# Shaping a minibinder for a Brix domain protein

The target is a Brix domain-containing protein from fabids.

Target sequence: MVIVYKKLNQVSSFLVDALLIIGLPDGPTAHFKLSRLVLRKDIKNHGNPTSHEPELVLTNFTTHLGHRIGRLIQSLFPQEPNFRGRRVVTFHNQRDYIFFRHHRYIFETKESKQGDSKGKNREVGKGEKNTQQKVIARLQECGPRFTLKLRSLQHETFDTKGGEYEWVHKPEMDTSRRRFFM

Starting binder: MTQEELARISRLFLESYQELIGRPLPPGASFLGEAEEIPSDDPDSTLYDVVFTIRDADGRPRARFALRLRRN

Here is the predicted structure of the unmutated complex.
Amino acid sequence: MVIVYKKLNQVSSFLVDALLIIGLPDGPTAHFKLSRLVLRKDIKNHGNPTSHEPELVLTNFTTHLGHRIGRLIQSLFPQEPNFRGRRVVTFHNQRDYIFFRHHRYIFETKESKQGDSKGKNREVGKGEKNTQQKVIARLQECGPRFTLKLRSLQHETFDTKGGEYEWVHKPEMDTSRRRFFM
Amino acid sequence: MTQEELARISRLFLESYQELIGRPLPPGASFLGEAEEIPSDDPDSTLYDVVFTIRDADGRPRARFALRLRRN
């Protein structure tokens, strides 16, 4: 989905104005403004994902509207992740902006210098702690990055013109007052 | 929008979707992109909705998306 934005700009004169996610069979339809796109190639030291089903993480979708959007997003992904792929896709809601990120896990095993001397029965004088095998997990960003802003949520599918809206963004909602709906 | 443009947009979207979910479409599934010009709020630009539908082997729709595209 997100890769389409940059490739379209390179190949044609089209700009992505919005993304709609259409719940099946009977809706809802979420209309998002897409912004702040950063492609994988522009992310320093980016990772390269495998072709495995990702873990999906939805964060801070706590209101009624937030739960509706979270369930709709969740419906896009396979029910069971494949943990062998070691990658995670996140949608993080912060102040009604949804930040999309994509990472992979890098697992590193570290041993102390004294790990090699375990079977030697030498006196471990004062060195570091006893030999232990440590697993450290790091997250490497694969990208892309982008931000979604909900503009509307309709009760029906996309092809129902004049459909009833469950929620619509209005300019006055962008006031300096802290008002968050997801 | 031309047929060539629609085909190109559709291919890019399908490739992106498959990468995102970590699997190709299952055997027998189909992918369709359909474009419609829609009224624009800006007379200097043209607005399109491109609707993508993924159907399983039985012809049942399993996913549907739309991109709203603007050409200035």

All structures and binding effects here are predictions from modelled interfaces, not measurements.

## The helix and the pairing strand

How do Y17->R, L67->M and R68->A together affect the binder? Y17 grazes target L76, L67 lightly touches the target around A18 and L19, and R68 packs against target D17 and A18 while hydrogen-bonding to their backbone.

Result: The mutant probably underperforms the starting design. A68 keeps the backbone bonds but stops packing on target D17, R17 only brushes target M1, and M67 remains loosely engaged. Binder D49 also loses target F158. Thinner packing may be responsible, though no one substitution can be blamed.

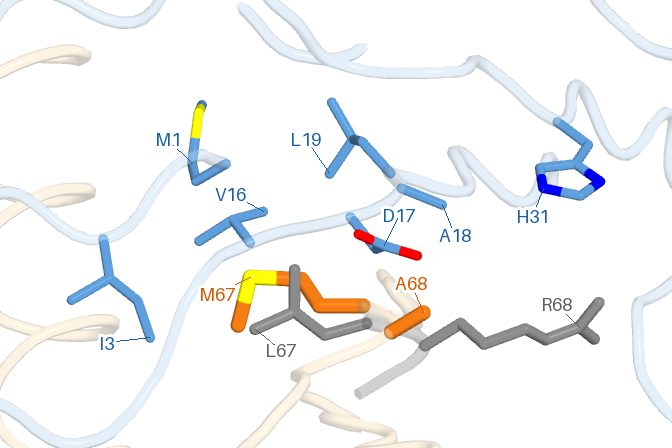
R68->A and L67->M near target D17, A18 and L19, with old side chains gray, new ones orange and target residues blue. Each close-up shows one of several predicted models, with close polar atoms joined by dashes; the discussion ignores those that don't recur across predictions.

Would A63->K be expected to raise or lower binding? This strand alanine barely reaches target L24.

Result: Raise it, most likely, and this mutant becomes the working design. K63 packs against target L76, plausibly because lysine's long hydrocarbon stem spans a gap that alanine cannot. The binder's helix gains contacts too: L12 packs on target V4, while S16 and Y17 hydrogen-bond to the backbone of target M1 and L76, respectively.

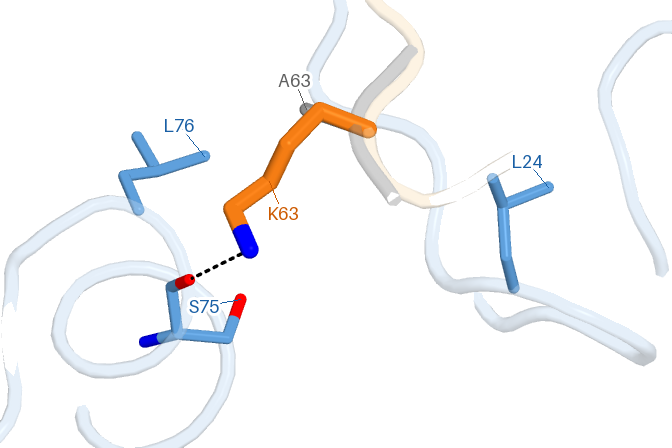
A63->K beside target L24, S75 and L76.

What's the verdict on L12->I, L20->P and R71->Q? Binder L12 rests on target V4 and K7, binder L20 nestles against target F77, V89 and F100, and R71 lies on target F14.

Result: Unfavourable, with weaker predicted binding. I12 and Q71 preserve their packing, and Q71 adds a hydrogen bond to target S13. P20 keeps a backbone bond to target R87 but loses all three hydrophobic partners. That makes proline, which also strains helices, the leading suspect.

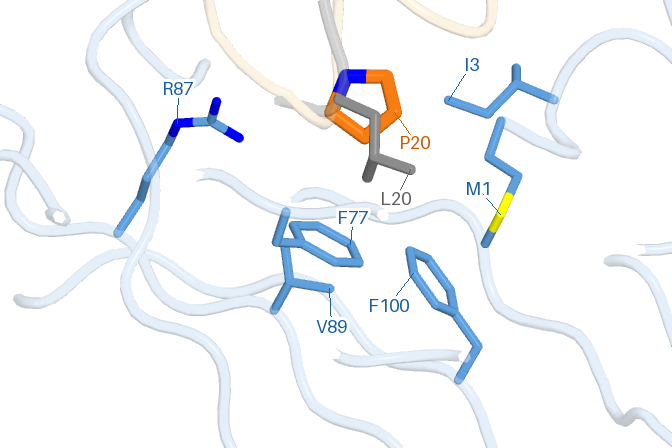
L20->P with target F77, R87, V89 and F100.

## The loop and the ends of the strand

Does G22->E help, hurt or make no difference? The glycine, in the loop after the binder's helix, skims target S51, H52, E53 and R87.

Result: It is predicted to hurt. E22 packs on target S51 and H52, but binder R23 stops packing on target E53 and K63 loses target L76. The turn may need glycine's small size and flexibility, and a negative charge near E53 could add repulsion.

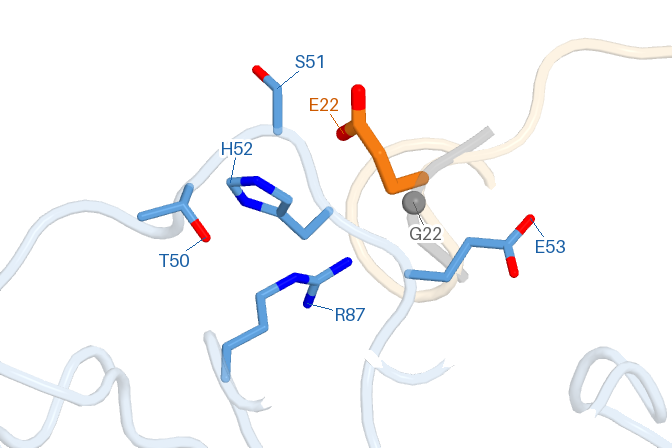
G22->E beside target S51, H52, E53 and R87.

Does binding get better or worse with R71->Q alone? The arginine sits at the end of the binder's strand, against target F14.

Result: Most likely neither, so the working design keeps R71. Glutamine still covers F14 and hydrogen-bonds to target S13, while binder S16 loses its bond to target M1. Either side chain seems able to supply the packing.

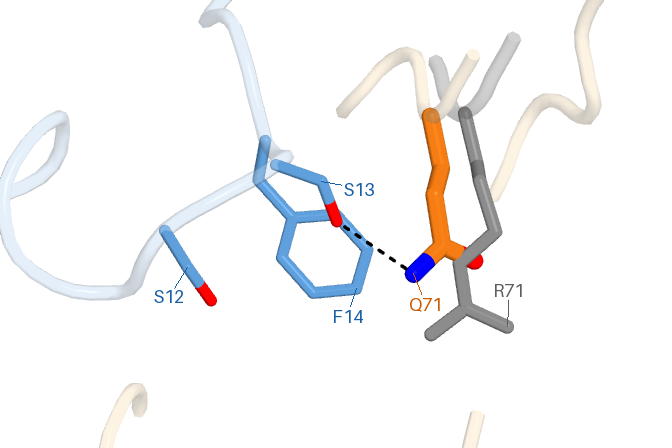
R71->Q with target S12, S13 and F14.

How does a mutant with both E15->Q and R71->Q bind? Binder E15, on the helix, has no lasting target contact, and R71 leans on target F14.

Result: It is expected to bind much as the working design does, and is not kept. Q15 also stays clear of the target, and Q71 holds on to F14. Removing a charge away from the contact surface apparently matters little.

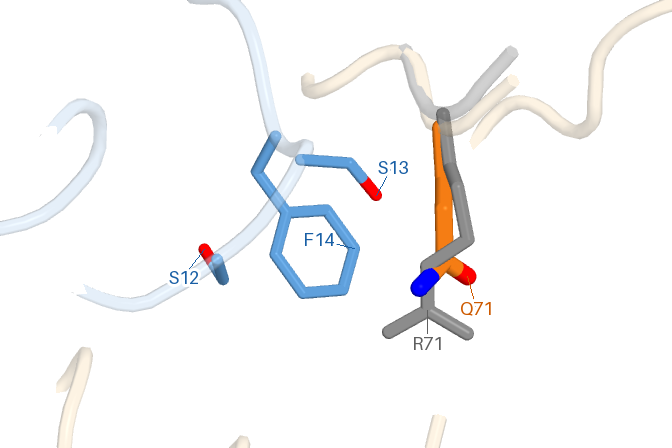
R71->Q, from the double mutant, near target S12, S13 and F14.

## Along the paired strands

How does A66->W compare with the working design? The alanine packs against target L20 and pairs with it through the backbone.

Result: It probably underperforms by a wide margin. The modelling finds no reliable bound arrangement, so there are no new contacts to read. A likely explanation is that tryptophan cannot fit while the strands stay close enough to pair.

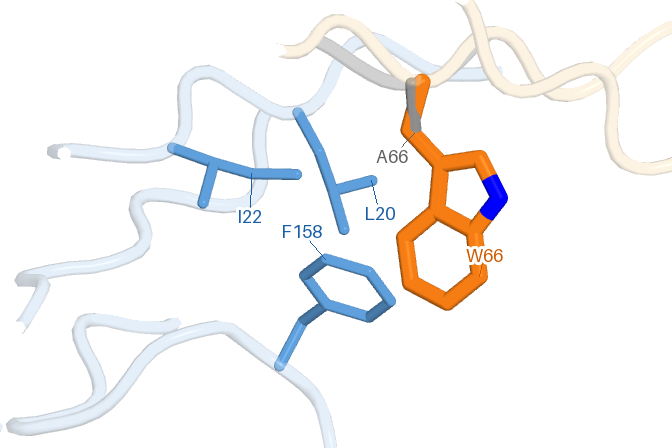
A66->W with target L20, I22 and F158.

Should L12->E, R62->E and R64->E raise or lower binding? Binder L12 packs on target V4 and K7, R62 grazes target L24, and R64 packs on target I22 and L24 and pairs with the I22 backbone.

Result: Lower it sharply, most likely. E12 loses K7, yet E62 and E64 keep their predecessors' contacts, so contacts alone hardly explain the drop. Placing three carboxylates beside largely hydrophobic groups may be costly, since charges resist giving up water. Their individual shares are unknown.

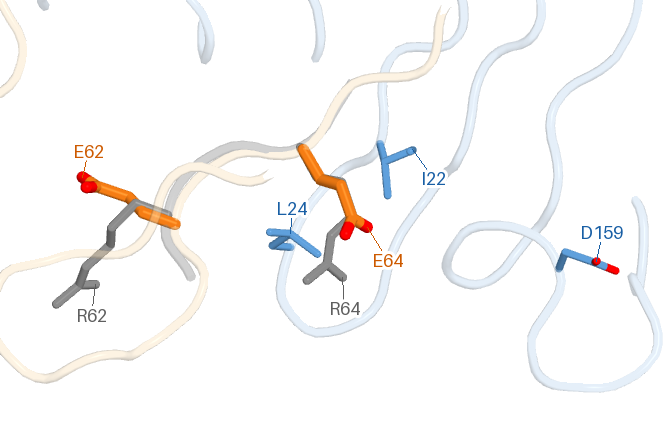
R64->E and R62->E near target I22, L24 and D159.

## Where the helix turns into the loop

What's the verdict on R23->Q? This loop arginine forms a salt bridge with target E53 and packs against both E53 and P78.

Result: Neutral, with predicted binding about the same, and R23 stays. Glutamine keeps both packing contacts and replaces the salt bridge with a hydrogen bond. A polar partner for E53 seems sufficient, even without a charge.

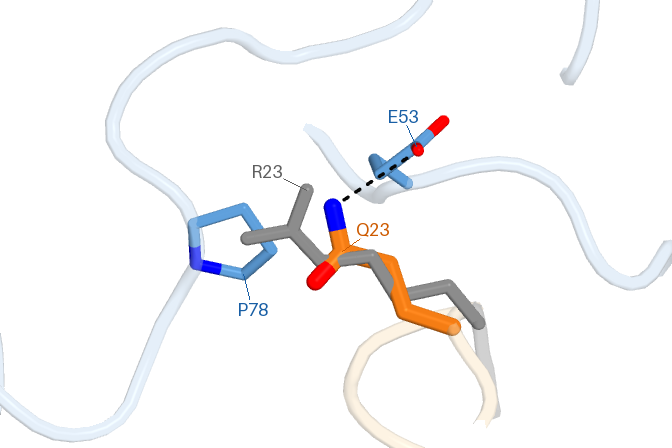
R23->Q beside target E53 and P78.

Is Y17->D helpful, harmful or neutral? In the working design, the tyrosine hydrogen-bonds to the backbone of target L76.

Result: Harmful, by prediction. D17 in the binder loses that bond and barely meets target M1. Binder K63 picks up a bond to the L76 backbone, evidently without compensating. Tyrosine's reach and ring probably suit this spot better than a short, charged side chain.

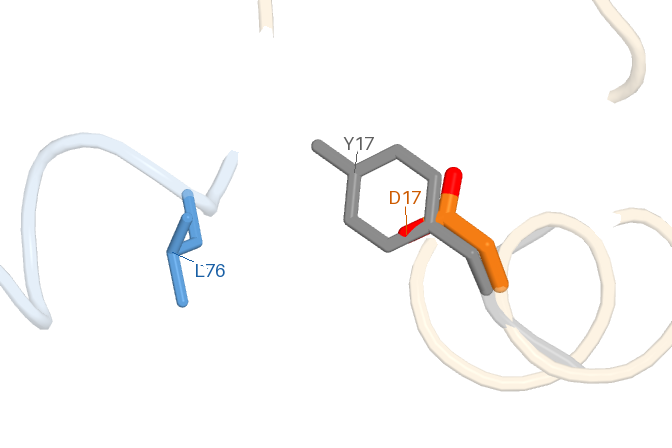
Y17->D near target L76.

Does binding get better or worse with G22->N and Y48->I? Binder G22 lightly touches target S51, H52, E53 and R87, while Y48, on the second strand, packs on target F14.

Result: Much worse, most likely. N22 packs on target S51 and H52 and bonds to the S51 backbone, and I48 still meets F14. However, binder R23 again stops packing on E53, and L12 and S16 each lose a contact. The echo of G22->E suggests a disturbed turn, though losing the aromatic ring at 48 may contribute.

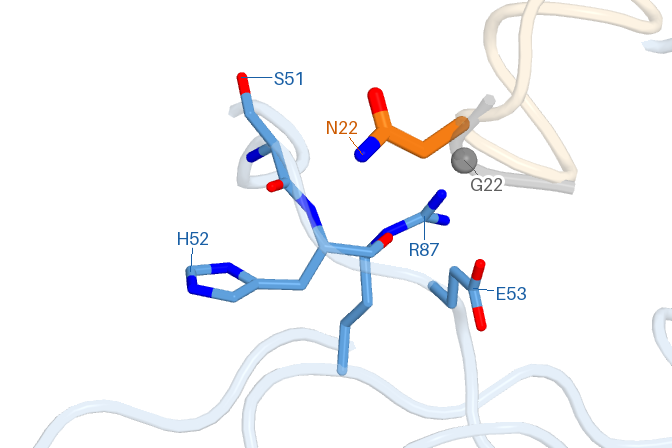
G22->N with target S51, H52, E53 and R87.

## Charged side chains on the helix and strand

How does the binder fare with R8->E, R64->A and R71->Q? Binder R8 just brushes target V11, R64 packs on target I22 and L24 and pairs with I22, and R71 rests on target F14.

Result: It is predicted to bind more tightly, and becomes the working design with all three substitutions. E8 makes no stable contact, A64 and Q71 preserve the old ones, and binder S16 gains a bond to the backbone of target V4. Since R71->Q was neutral alone, the benefit probably involves the other two. Alanine may suit the hydrophobic I22 and L24 better than a charged residue does.

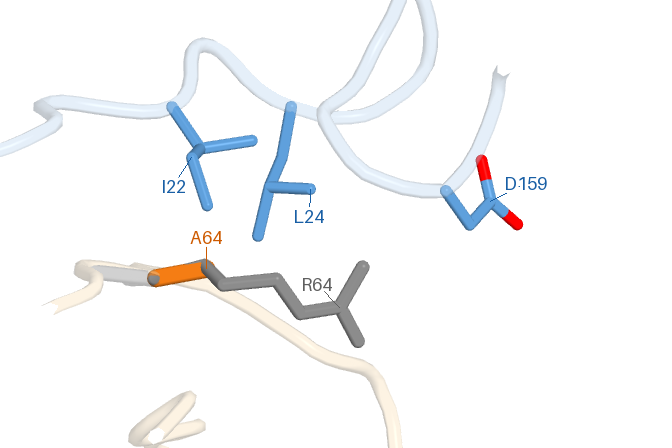
R64->A beside target I22, L24 and D159.

How do E19->K and R68->K affect the working design? Binder E19 forms a salt bridge with target R40 and a backbone bond to target R87. R68 packs on, and pairs with, target D17 and A18.

Result: The mutant probably outperforms it, and both lysines are carried forward. K19 gives up the salt bridge but keeps the backbone bond. K68 stays paired and now packs on target A18, L20 and H31. Binder L67 gains target L19, although F13 and S16 lose target V4. A snugger strand could explain the gain, but neither substitution is tested alone.

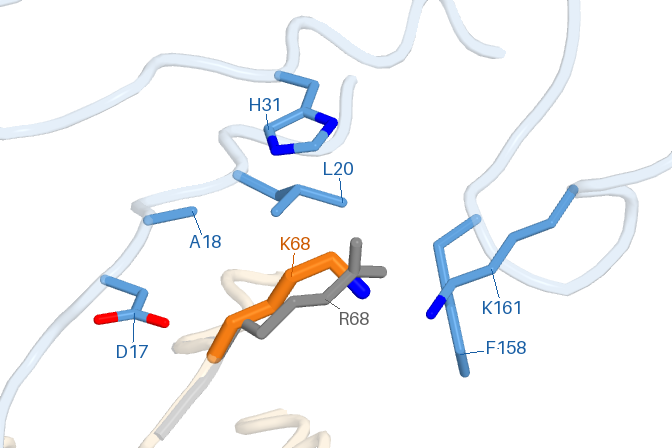
R68->K with target D17, A18, L20 and H31.

## Around target L76, F14 and L24

Are Y17->L and F65->W expected to raise or lower binding? Both old residues meet target L76, Y17 through a hydrogen bond to its backbone and F65 through packing.

Result: Lower it, most likely. W65 still packs on L76, but L17 has no persistent contact, and binder I21 loses target P78. Every replacement of Y17 so far has come with a predicted decline, which points to the tyrosine, though tryptophan's bulk may also interfere.

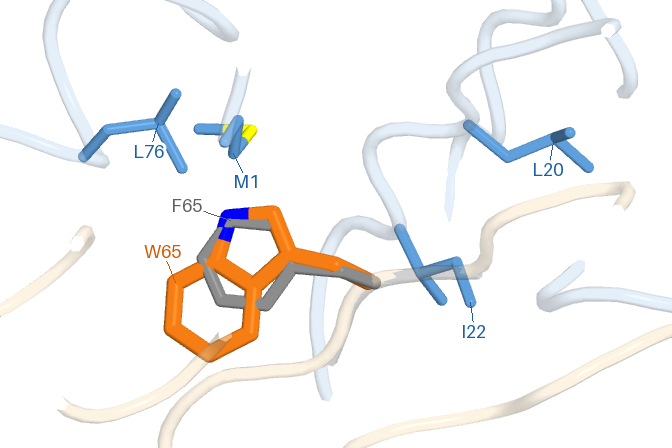
F65->W among target M1, L20, I22 and L76.

What's the verdict on Q71->R, which restores the starting residue? The glutamine lies against target F14.

Result: Neutral; predicted binding hardly moves, and Q71 stays. Arginine covers F14 as well, and binder F65 picks up target M1 to no apparent benefit. The two residues again look interchangeable.

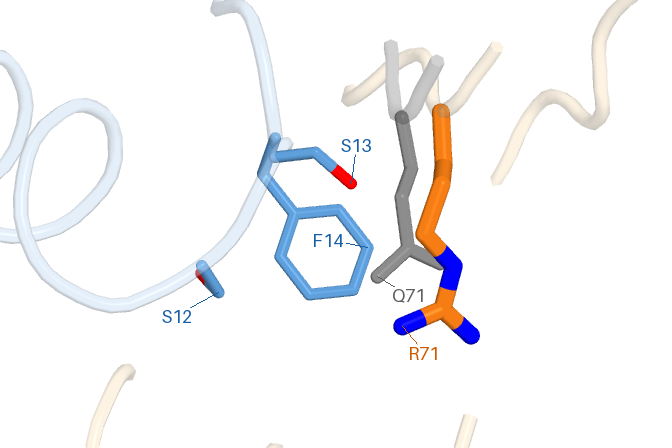
Q71->R near target S12, S13 and F14.

Does R62->Q help, hurt or leave things as they are? This strand arginine has only a glancing contact with target L24.

Result: It is predicted to be neutral, so R62 remains. Glutamine touches L24 just as lightly, suggesting that this peripheral position does not need its positive charge.

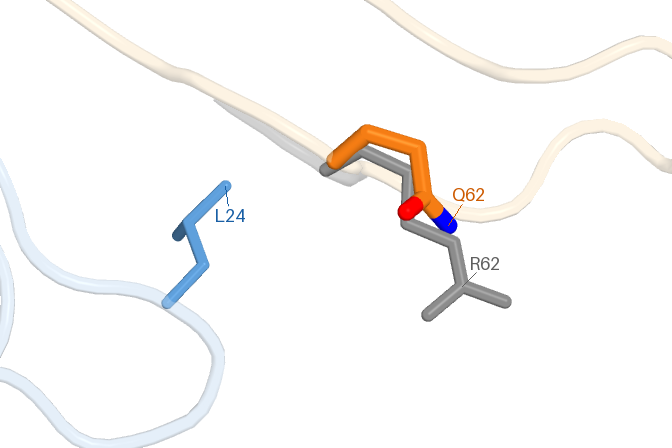
R62->Q beside target L24.

## The strand's outer stretch and the helix tip

Does binding get better or worse with K68->E and Q71->N? K68 pairs with target D17 and A18 and packs on target A18, L20 and H31, while Q71 packs on target F14.

Result: Most likely neither, and the working design stands. E68 loses H31 but keeps the backbone bonds and its other packing, and N71 still reaches F14. Tolerance of a charge reversal suggests that position 68 works mainly through its backbone and the stem of its side chain.

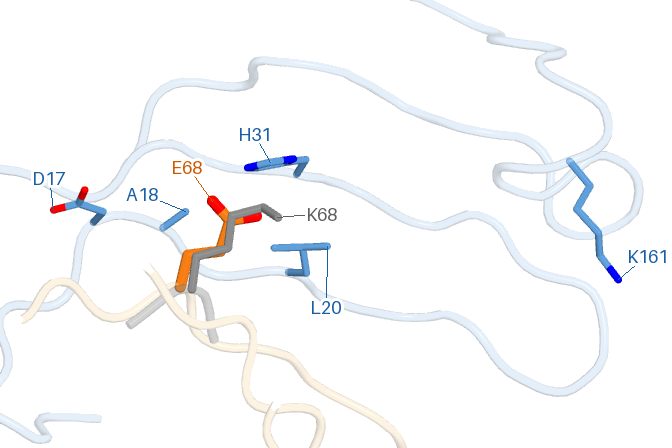
K68->E with target D17, A18, L20 and H31.

How does the I21->W mutant bind? The isoleucine, at the tip of the binder's helix, packs against target F77 and P78.

Result: It is predicted to bind more weakly than the working design. Tryptophan keeps both partners, but binder Y17 loses its bond to target L76 and R23 comes off target P78. The larger ring probably pushes these neighbours out of place.

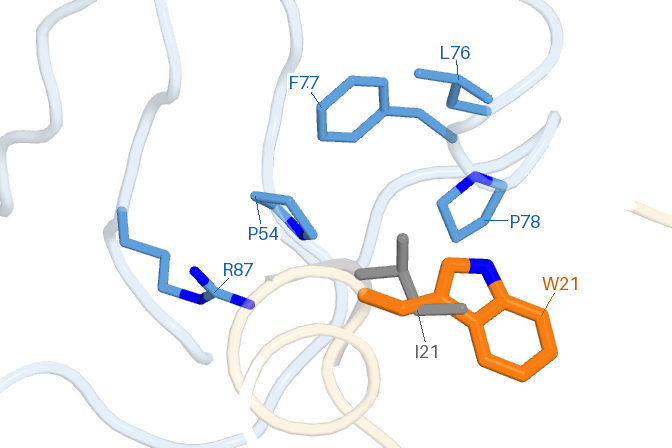
I21->W among target P54, L76, F77, P78 and R87.

## What this target wants from a binder

The best design carries R8->E, E19->K, A63->K, R64->A, R68->K and R71->Q. It is predicted to bind far better than the starting design, with a confidently modelled interface.

Final binder: MTQEELAEISRLFLESYQKLIGRPLPPGASFLGEAEEIPSDDPDSTLYDVVFTIRDADGRPRKAFALKLRQN

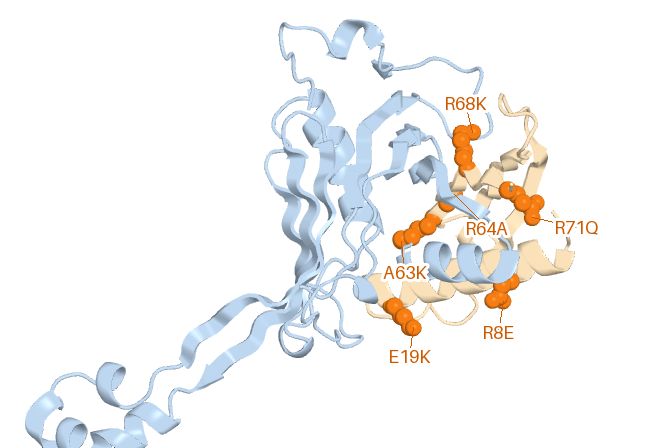
The final complex, with the target pale blue, the binder pale orange and side chains that differ from the start as orange spheres.

The predictions favour a binder strand whose positions 64, 66, 68 and 70 pair with the target backbone from L15 to I22. Alanine serves at 64 and 66. Position 68 accepts a long side chain of either charge, and R70 forms a salt bridge with target D17. Lysine is favoured over alanine at 63, although its packing on target L76 does not persist in the final model.

On the helix, they favour hydrophobic side chains that fit: L12 against target V4, K7 and L8, L20 against target F77, V89 and F100, and I21 against target F77 and P78. Binder Y17 supplies a hydrogen bond to target L76, with F65 packing on the same residue. Binder I9, Y48 and L69 help cover target F14. In the loop, glycine is preferred at 22, followed by a polar partner for target E53. Positions 15, 62 and 71 tolerate the polar swaps tried.

The predictions argue against tryptophan at 21 or 66 and against replacing Y17 or G22. Less certainly, because they were tested only in combinations, they also disfavour proline at 20 and glutamates placed together at 12, 62 and 64.